User: Which surface does this minibinder cover on its target, a lysozyme from a Pelagibacteraceae bacterium?

Target: MFKKPNLDFISYIKLKYINLKKRIKTNEGFSARPYKDQLGYYTIGYGHLIKKNESTYLKKNFTKKHFEHLFEKDFCLAVNFYKKFFCSNSFKKNERELLIEMIFQIGGPGVLKFKKMINNIKNNKKYMAALEMKKSIWYKQTPARVENLIKYFLYS

Starting binder: KKLTEKELTALAEKILKKYENPETGEIDFMAMSFEEMELVIDAANILEKKFKPEAMELFKGTGLSEEEKEEKAEDVMEEEADKLD

Predicted complex (target, then binder):
Amino acid sequence: MFKKPNLDFISYIKLKYINLKKRIKTNEGFSARPYKDQLGYYTIGYGHLIKKNESTYLKKNFTKKHFEHLFEKDFCLAVNFYKKFFCSNSFKKNERELLIEMIFQIGGPGVLKFKKMINNIKNNKKYMAALEMKKSIWYKQTPARVENLIKYFLYS
Amino acid sequence: KKLTEKELTALAEKILKKYENPETGEIDFMAMSFEEMELVIDAANILEKKFKPEAMELFKGTGLSEEEKEEKAEDVMEEEADKLD
């Protein structure tokens, strides 16, 4: 019989979200060199938006292991935001993962603006929540990304 | 010299506690140095490696490929971690 692991917070997050992290990495793709995303922003690794104080990413090469750690940092930040602003709600696994992935993609403050979507999720109206996502500027800018999230949310 | 797994895990736990807000339980990852974060991630990887072979044993003799067994083992580990909430 499989024994439950003795987990700390970081090990818990790694085990709890194995498949979500794989999905995010696949959707973002990997680049060891800077590139511009669909909106023209400099990006590196697994969808990491290069900050103004991170200009070394434009000048130097870094290892794959470095970008693996950078992804884990970015993902932990998304989970931390979820816990801070959504943890008091009893969201199902697919709902929690949708919110975490949205936080990763558009930032926590951006997700908080989706008030109608969040209300629809709380009221167990998943198809109405998906419709609210499709009304957004985010959907107009990146329709394939949002359709992919809706697919996993509705059918996983 | 390299730390033992026990020493690395203990150090990672100290780092997590150092940056933990005692009122909320929230950990301030932005305040960690990259070196501290690297240690925490390496410790988490060790714990994952300890439990993956046990989970894969559940699919021994199923006729699945090694890749399929790994995927299902990861699903089991994820499901078990969900129960700790």
């Amino acid at each position: 019989m499989f024994k439950k692991p003795n987990l700390d917070f970081i090990s818990y997050i790694k085990l709890k979200y194995i498949n979500l992290k794989k999905r995010i990495k696949t959707n973002e793709g990997f680049s060891a060199r800077p590139y511009k995303d669909q909106l023209g922003y400099y990006t590196i690794g697994y969808g990491h938006l290069i900050k103004k104080n991170e200009s070394t990413y434009l000048k130097k090469n870094f290892t794959k292991k470095h970008f693996e750690h950078l992804f884990e940092k970015d993902f932990c930040l998304a989970v931390n935001f979820y816990k801070k602003f959504f943890c008091s709600n009893s969201f199902k696994k697919n709902e929690r993962e949708l919110l975490i992935e949205m936080i990763f993609q558009i930032g926590g403050p951006g997700v908080l603006k989706f008030k109608k979507m969040i209300n629809n999720i709380k009221n167990n109206k998943k198809y109405m929540a998906a419709l609210e996502m499709k009304k957004s500027i985010w959907y107009k800018q990146t329709p394939a990304r949002v359709e992919n999230l809706i697919k996993y949310f509705l059918y996983s | 010299k390299k730390l033992t797994e026990k020493e690395l895990t203990a150090l990672a736990e100290k780092i997590l506690k150092k940056y933990e807000n005692p009122e909320t339980g929230e950990i301030d990852f932005m305040a960690m140095s990259f070196e501290e974060m690297e240690l925490v991630i390496d410790a988490a990887n060790i714990l994952e490696k300890k439990f993956k072979p046990e989970a894969m044993e559940l699919f021994k003799g199923t006729g699945l490929s090694e890749e399929e067994k790994e995927e299902k083992a990861e699903d089991v580990m994820e499901e078990e971690a969900d129960k700790l909430d």

Model: It covers two mostly helical stretches of the target, roughly F2 to K22 and H66 to N80, plus K93 and R96. Hydrophobic side chains there lie among many lysines. All structures here are computed, as is every verdict on whether binding rises, falls or holds.

User: The first mutant is M37F+D75N. Binder M37, in helix 2, touches target K73, and D75, in helix 3, hydrogen-bonds to target N19. True or false: it and the starting design are predicted to bind about equally.

Model: False; the mutant is predicted to bind better and becomes the current lead. F37 lies against target E72, K73 and C76, while N75 keeps the hydrogen bond. The ring's wider coverage probably helps, though neither substitution is tested alone.

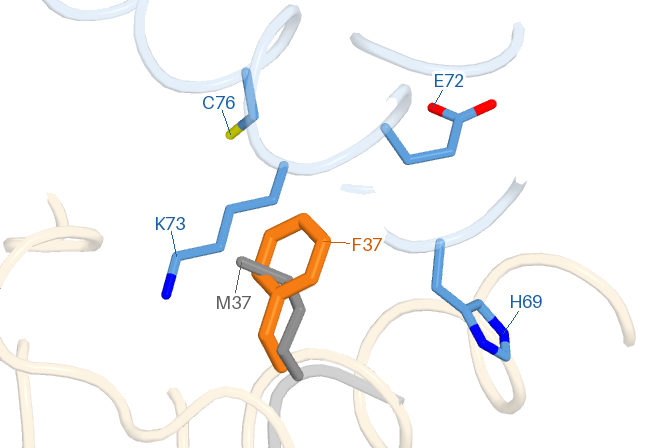
M37F beside target E72, K73 and C76, with the old side chain gray, the new one orange and target residues blue. Throughout, dashed lines are the polar contacts of just the one model drawn; some don't hold up in repeat predictions, and the text doesn't count them.

User: In a binder loop, M30 touches target L77, and M32's backbone hydrogen-bonds to target K73. Tell me what M30R+M32A does to predicted affinity.

Model: It leaves it about unchanged, so the lead stays. R30 still reaches L77, though near the like charge of target K84. A32 keeps the hydrogen bond, which needs no particular side chain.

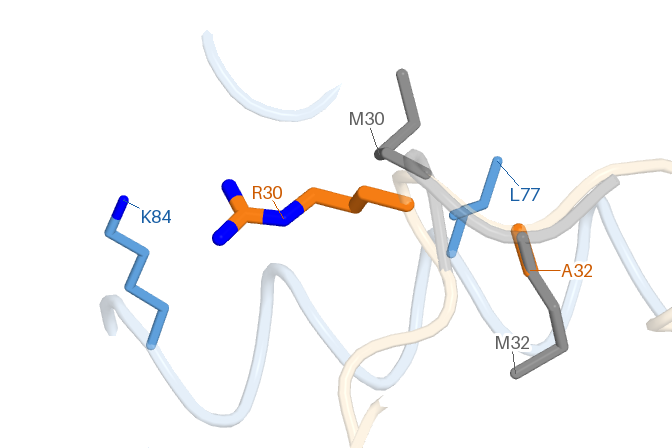
M30R+M32A with target L77 and K84.

User: Binder E13, in helix 1, touches target L7, and F37 covers target E72, K73 and C76. After E13Y+F37D, does the modelled binder attach better?

Model: No, it is predicted to attach far less well, and no reliable pose emerges. Aspartate would remove the ring and put a negative charge near E72, a plausible cause, although E13Y may contribute.

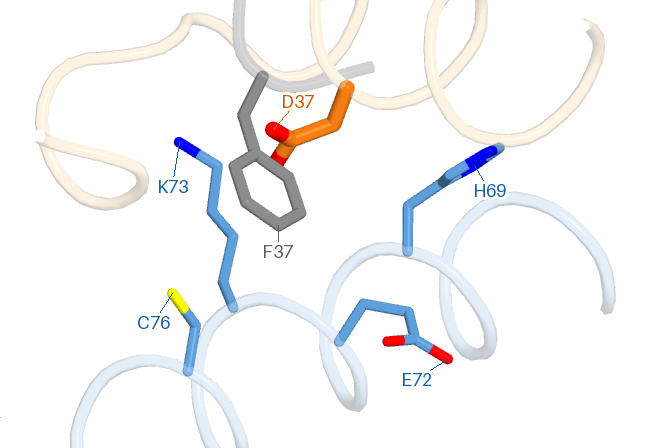
F37D with target E72, K73 and C76.

User: In binder helix 2, V40 touches target I10, while E48 forms a salt bridge with target K14 and touches L15. What does V40Y+E48I do to predicted binding?

Model: Nothing notable; it holds steady, and the lead stays. The pose shifts, with Y40 meeting target F9 and I48 resting against K14 and L15. Nonpolar contact may make up for the lost salt bridge.

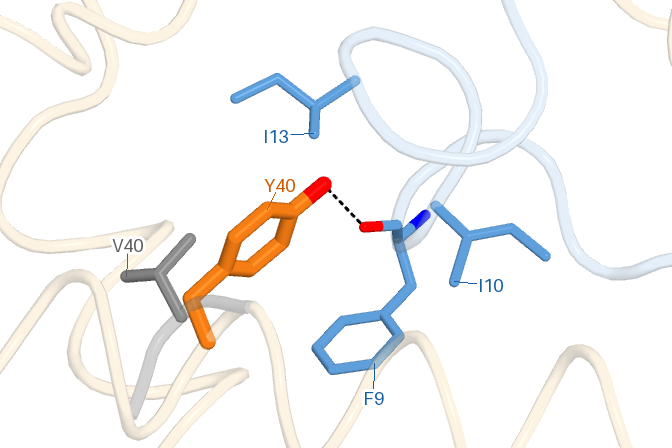
V40Y with target F9, I10 and I13.

User: F37V+E74H alters the binder's ring over target E72, K73 and C76, and its helix 3 glutamate, which touches target I18 and pairs with K22. True or false: predicted binding changes very little.

Model: False; it deteriorates sharply, with no dependable placement. Valine is probably too short to replace the ring, and histidine would weaken the charge pairing.

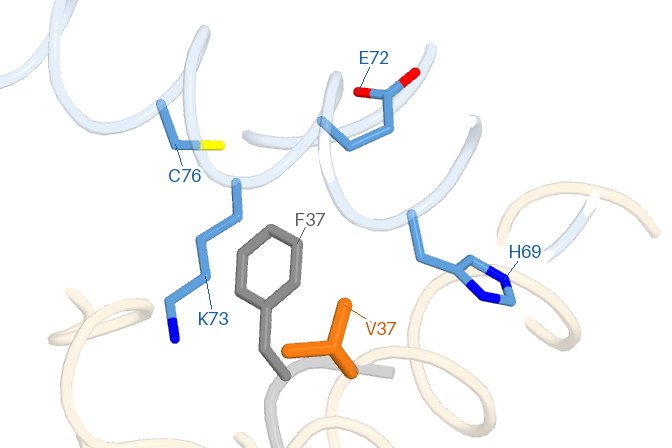
F37V with target E72, K73 and C76.

User: Binder I41 touches target H69 and E72, one turn from F37 and its contacts. Assess whether F37V+I41N is likely to gain or lose affinity.

Model: It is predicted to lose a great deal, again without a trustworthy pose. Both mutants carrying F37V fare badly, which points toward the missing ring and leaves the effect of I41N unclear.

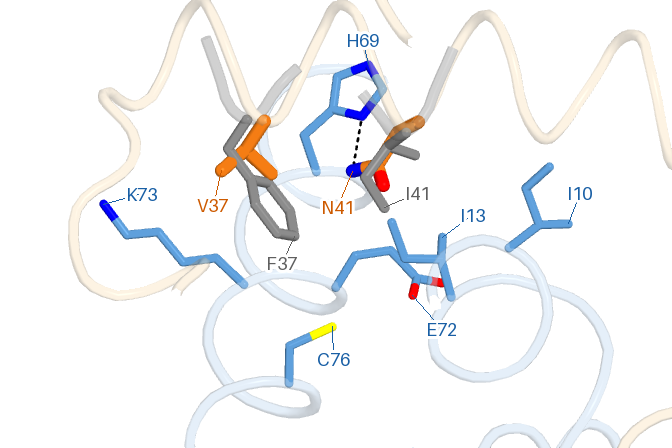
F37V+I41N with target H69, E72, K73 and C76.

User: L16N+F37D changes that same ring and a binder helix 1 leucine touching target N6, L7 and I10. Is it true that mutant and current lead are predicted to bind about equally?

Model: No, the mutant is predicted to bind far worse, and its placement is unresolved. F37D has now fared badly with different partners, so it is the likelier cause, though losing the leucine could add to the damage.

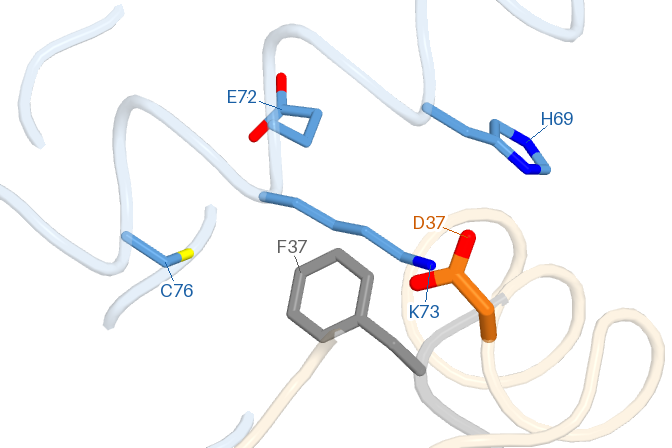
F37D with target H69, E72, K73 and C76.

User: L16Y+G25N changes that leucine and a binder loop glycine with no lasting target contact. Tell me the expected effect on affinity.

Model: Predicted affinity is about unchanged, and the lead stays. Y16 meets target F9 and I10, while N25 makes no consistent contact. Tyrosine seems to offer an adequate substitute for leucine's hydrophobic surface.

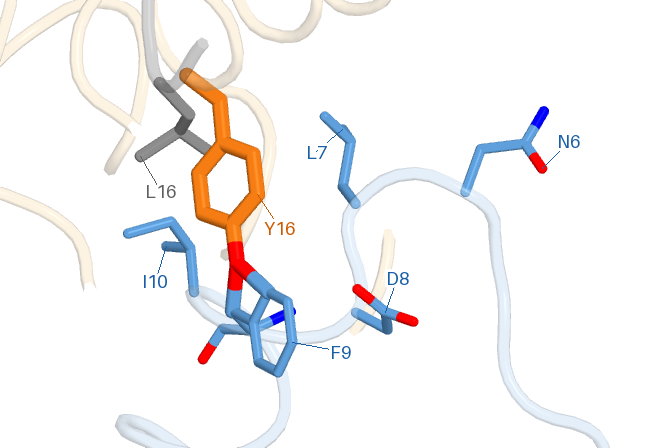
L16Y with target N6, L7, F9 and I10.

User: Binder L84, near the chain's end, touches target Y12, and F37 still spans target E72, K73 and C76. Is F37I+L84I predicted to attach better?

Model: No, less well. I84 keeps Y12 and adds a backbone hydrogen bond to it, but I37 reaches only K73, and binder E38 loses its hydrogen bond to target H69. Hydrophobicity alone seems insufficient at 37; the ring's breadth probably matters.

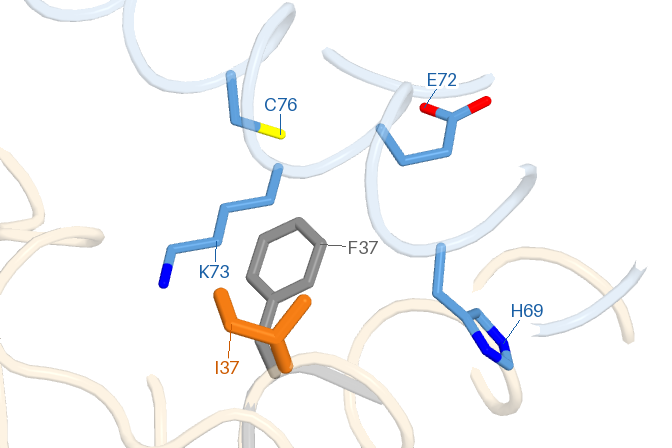
F37I with target E72, K73 and C76.

User: Binder N45 hydrogen-bonds to target K14. Binder E78 touches target K16 and Y17, hydrogen-bonds to N19 and pairs with K93, though it is near E97. What does N45W+E78W do to modelled binding?

Model: It weakens it. The pose shifts, W45 touches target K14, K65, E68 and H69, and W78 spreads over L15 through I18 and K93. Broader contact apparently cannot repay the lost hydrogen bonds and salt bridge.

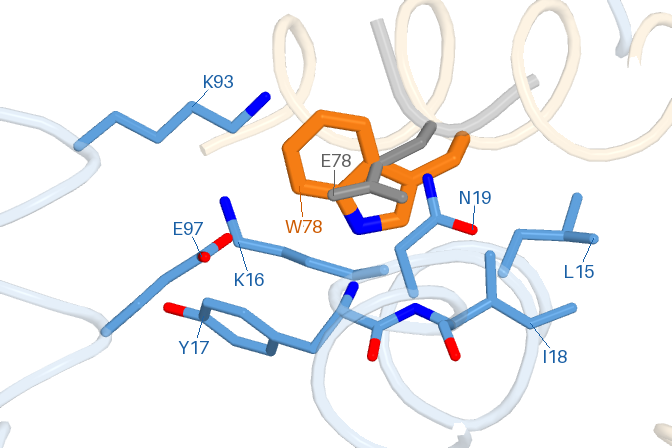
E78W with target K16, Y17, N19 and K93.

User: Binder F29, in the loop, touches target F9, I10 and C76, and I41 touches target H69 and E72. True or false: F29W+I41R barely changes predicted binding.

Model: False; it deteriorates greatly, and no credible pose is found. Tryptophan may be too bulky, or arginine may be repelled by nearby target lysines, but the two cannot be separated.

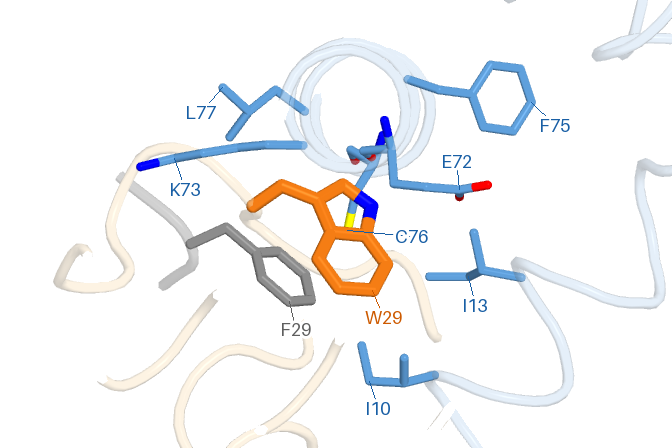
F29W, laid onto the earlier design's pose, with target I10, I13 and C76.

User: Binder M30 touches target L77, and A81, in helix 3, sits against target L15 and K16. Is M30F+A81N likely to gain or lose affinity?

Model: It is predicted to lose affinity, and its pose is uncertain. Position 30 accepted arginine earlier, so I suspect asparagine crowds the alanine's site, though the rigid ring could also be responsible.

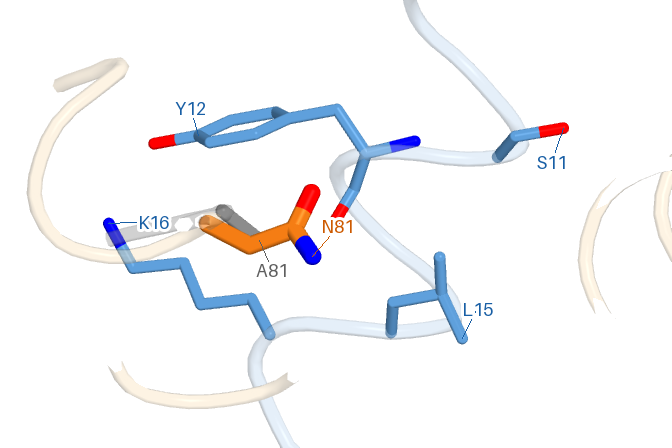
A81N with target Y12, L15 and K16.

User: Binder E38 hydrogen-bonds to target H69, while E48 pairs with target K14 and touches L15. My claim is that E38Q+E48Y and the current lead bind about equally in the predictions. True or false?

Model: False; the mutant is predicted to bind better and becomes the current lead. Q38 keeps the hydrogen bond, and Y48 lies against L15 without the salt bridge. As with E48I, that bridge looks dispensable. The ring may suit L15, but the contacts do not clearly explain the gain.

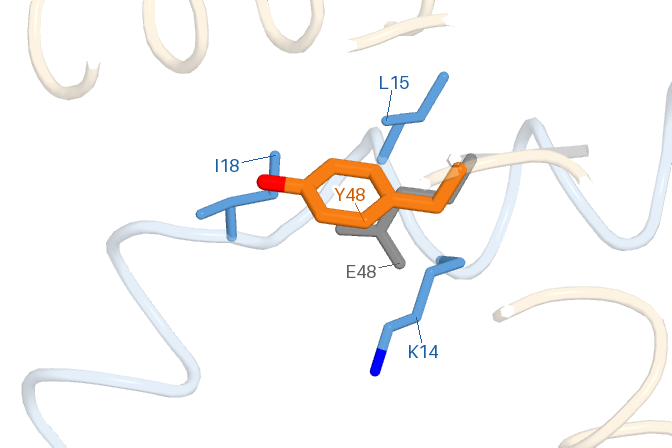
E48Y with target K14, L15 and I18.

User: Binder E13 touches target L7, and I41 touches target H69 and E72. Tell me what E13K+I41D does to computed affinity.

Model: It raises it, making this the current lead. K13 has no stable contact in this model. D41 forms a salt bridge with target K14 and hydrogen-bonds to H69, while binder Q38 loses its bond to that histidine. The new pairings plausibly outweigh repulsion from nearby E72, though E13K may share the credit.

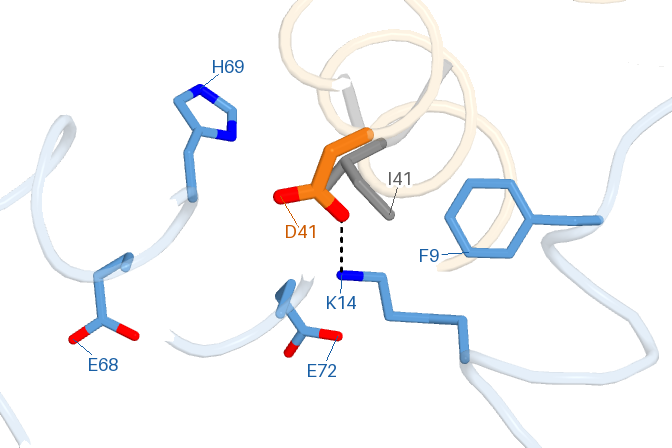
I41D with target K14, H69 and E72.

User: Binder A81 sits against target L15 and K16, and the terminal D85 hydrogen-bonds to target Y12 and pairs with K16. Does A81Q+D85I attach better in the model?

Model: No, it is predicted to attach less well. Q81 touches Y12 and L15, and I85 touches target D8 and Y12. Neither holds K16, and losing that salt bridge and the hydrogen bond is a likely cost.

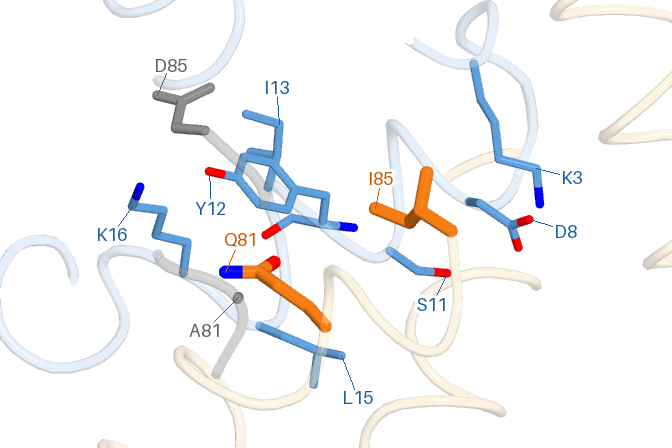
A81Q+D85I with target D8, Y12, L15 and K16.

User: Binder F29 now touches target F9, I13, C76 and N80, and L84 touches target F2. What does F29D+L84I do to predicted binding?

Model: It weakens it severely. The pose shifts, D29 meets target I13 and hydrogen-bonds to Y17, and I84 only grazes L7 and D8. The binder loop loses its backbone hydrogen bonds to target N80 and K73. F29 probably anchors that loop, although L84I also appeared in an earlier weakened mutant.

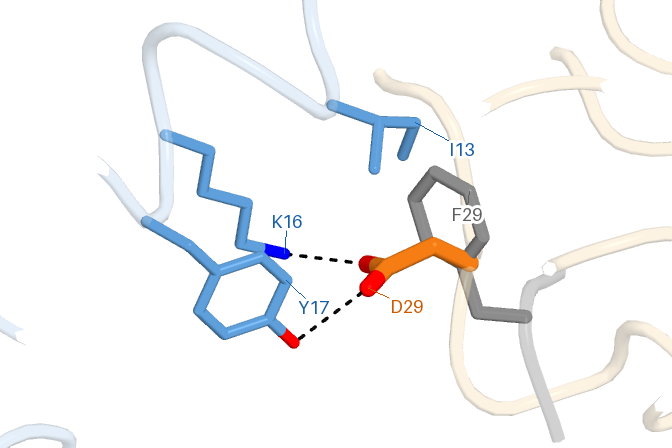
F29D with target I13, K16 and Y17, the old binder laid onto the new pose.

User: Binder D42 pairs with target K65 and hydrogen-bonds to H69, while A81 sits against target L15 and K16. True or false: D42Y+A81W changes expected binding very little.

Model: False; predicted binding deteriorates. Y42 only brushes K65 and H69, while W81 touches target Y12, L15 and K16. Losing the aspartate's polar contacts may explain it. Every larger residue tried at 81 also accompanies a decline, though always with another substitution.

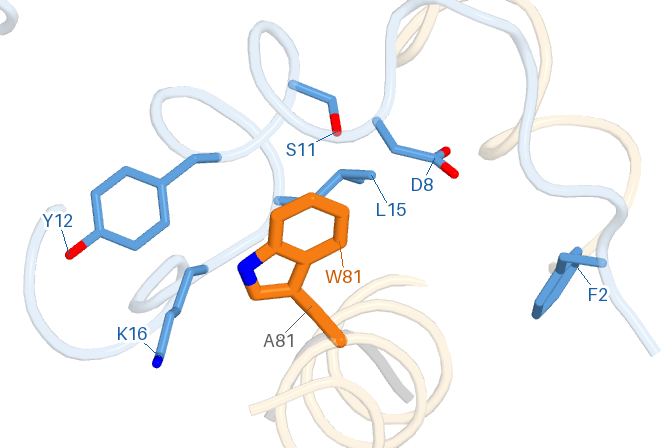
A81W with target Y12, L15 and K16.

User: In binder helix 2, A44 touches target I10 and K14, and F51 touches target F2 and L15. Assess whether A44M+F51M is likely to gain or lose affinity.

Model: It is predicted to gain affinity and becomes the current lead. M44 keeps both contacts and reaches target I13, while M51 retains only L15. The flexible methionine at 44 plausibly fills space that alanine left empty, though its effect is not isolated.

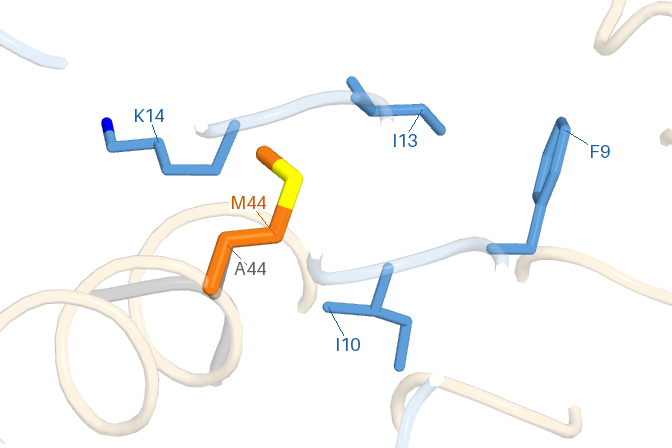
A44M with target I10, I13 and K14.

User: Which design is best overall, and what does this target want?

Model: The best carries E13K+M37F+E38Q+I41D+A44M+E48Y+F51M+D75N. It is predicted to bind far better than the start, with a confidently modelled interface.

Final binder: KKLTEKELTALAKKILKKYENPETGEIDFMAMSFEEFQLVDDAMNILYKKMKPEAMELFKGTGLSEEEKEEKAENVMEEEADKLD

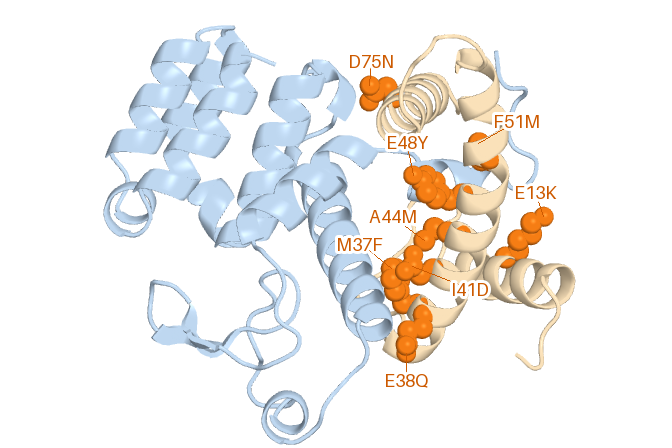
The final complex, with the target pale blue, the binder pale orange and side chains that differ from the start as orange spheres.

Since substitutions came in pairs, individual roles remain inferences. The predictions favor phenylalanine at binder 37, spanning target E72, K73 and C76, and at binder 29, also near C76. Methionine at 44 suits target I10 and I13, and tyrosine at 48 suits target L15.

Around these, they favor aspartates at binder 41 and 42 facing target K14, K65 and H69, a hydrogen-bonding side chain at 45, and glutamate at 78 facing target N19 and K93. Binder positions 16, 30, 32 and 40 tolerate some change without clear gain.

They argue against small, branched or acidic residues at binder 37, tryptophan or aspartate at 29, anything larger than alanine at 81, and trading the polar contacts of 42, 45, 78 or 85 for hydrophobic bulk.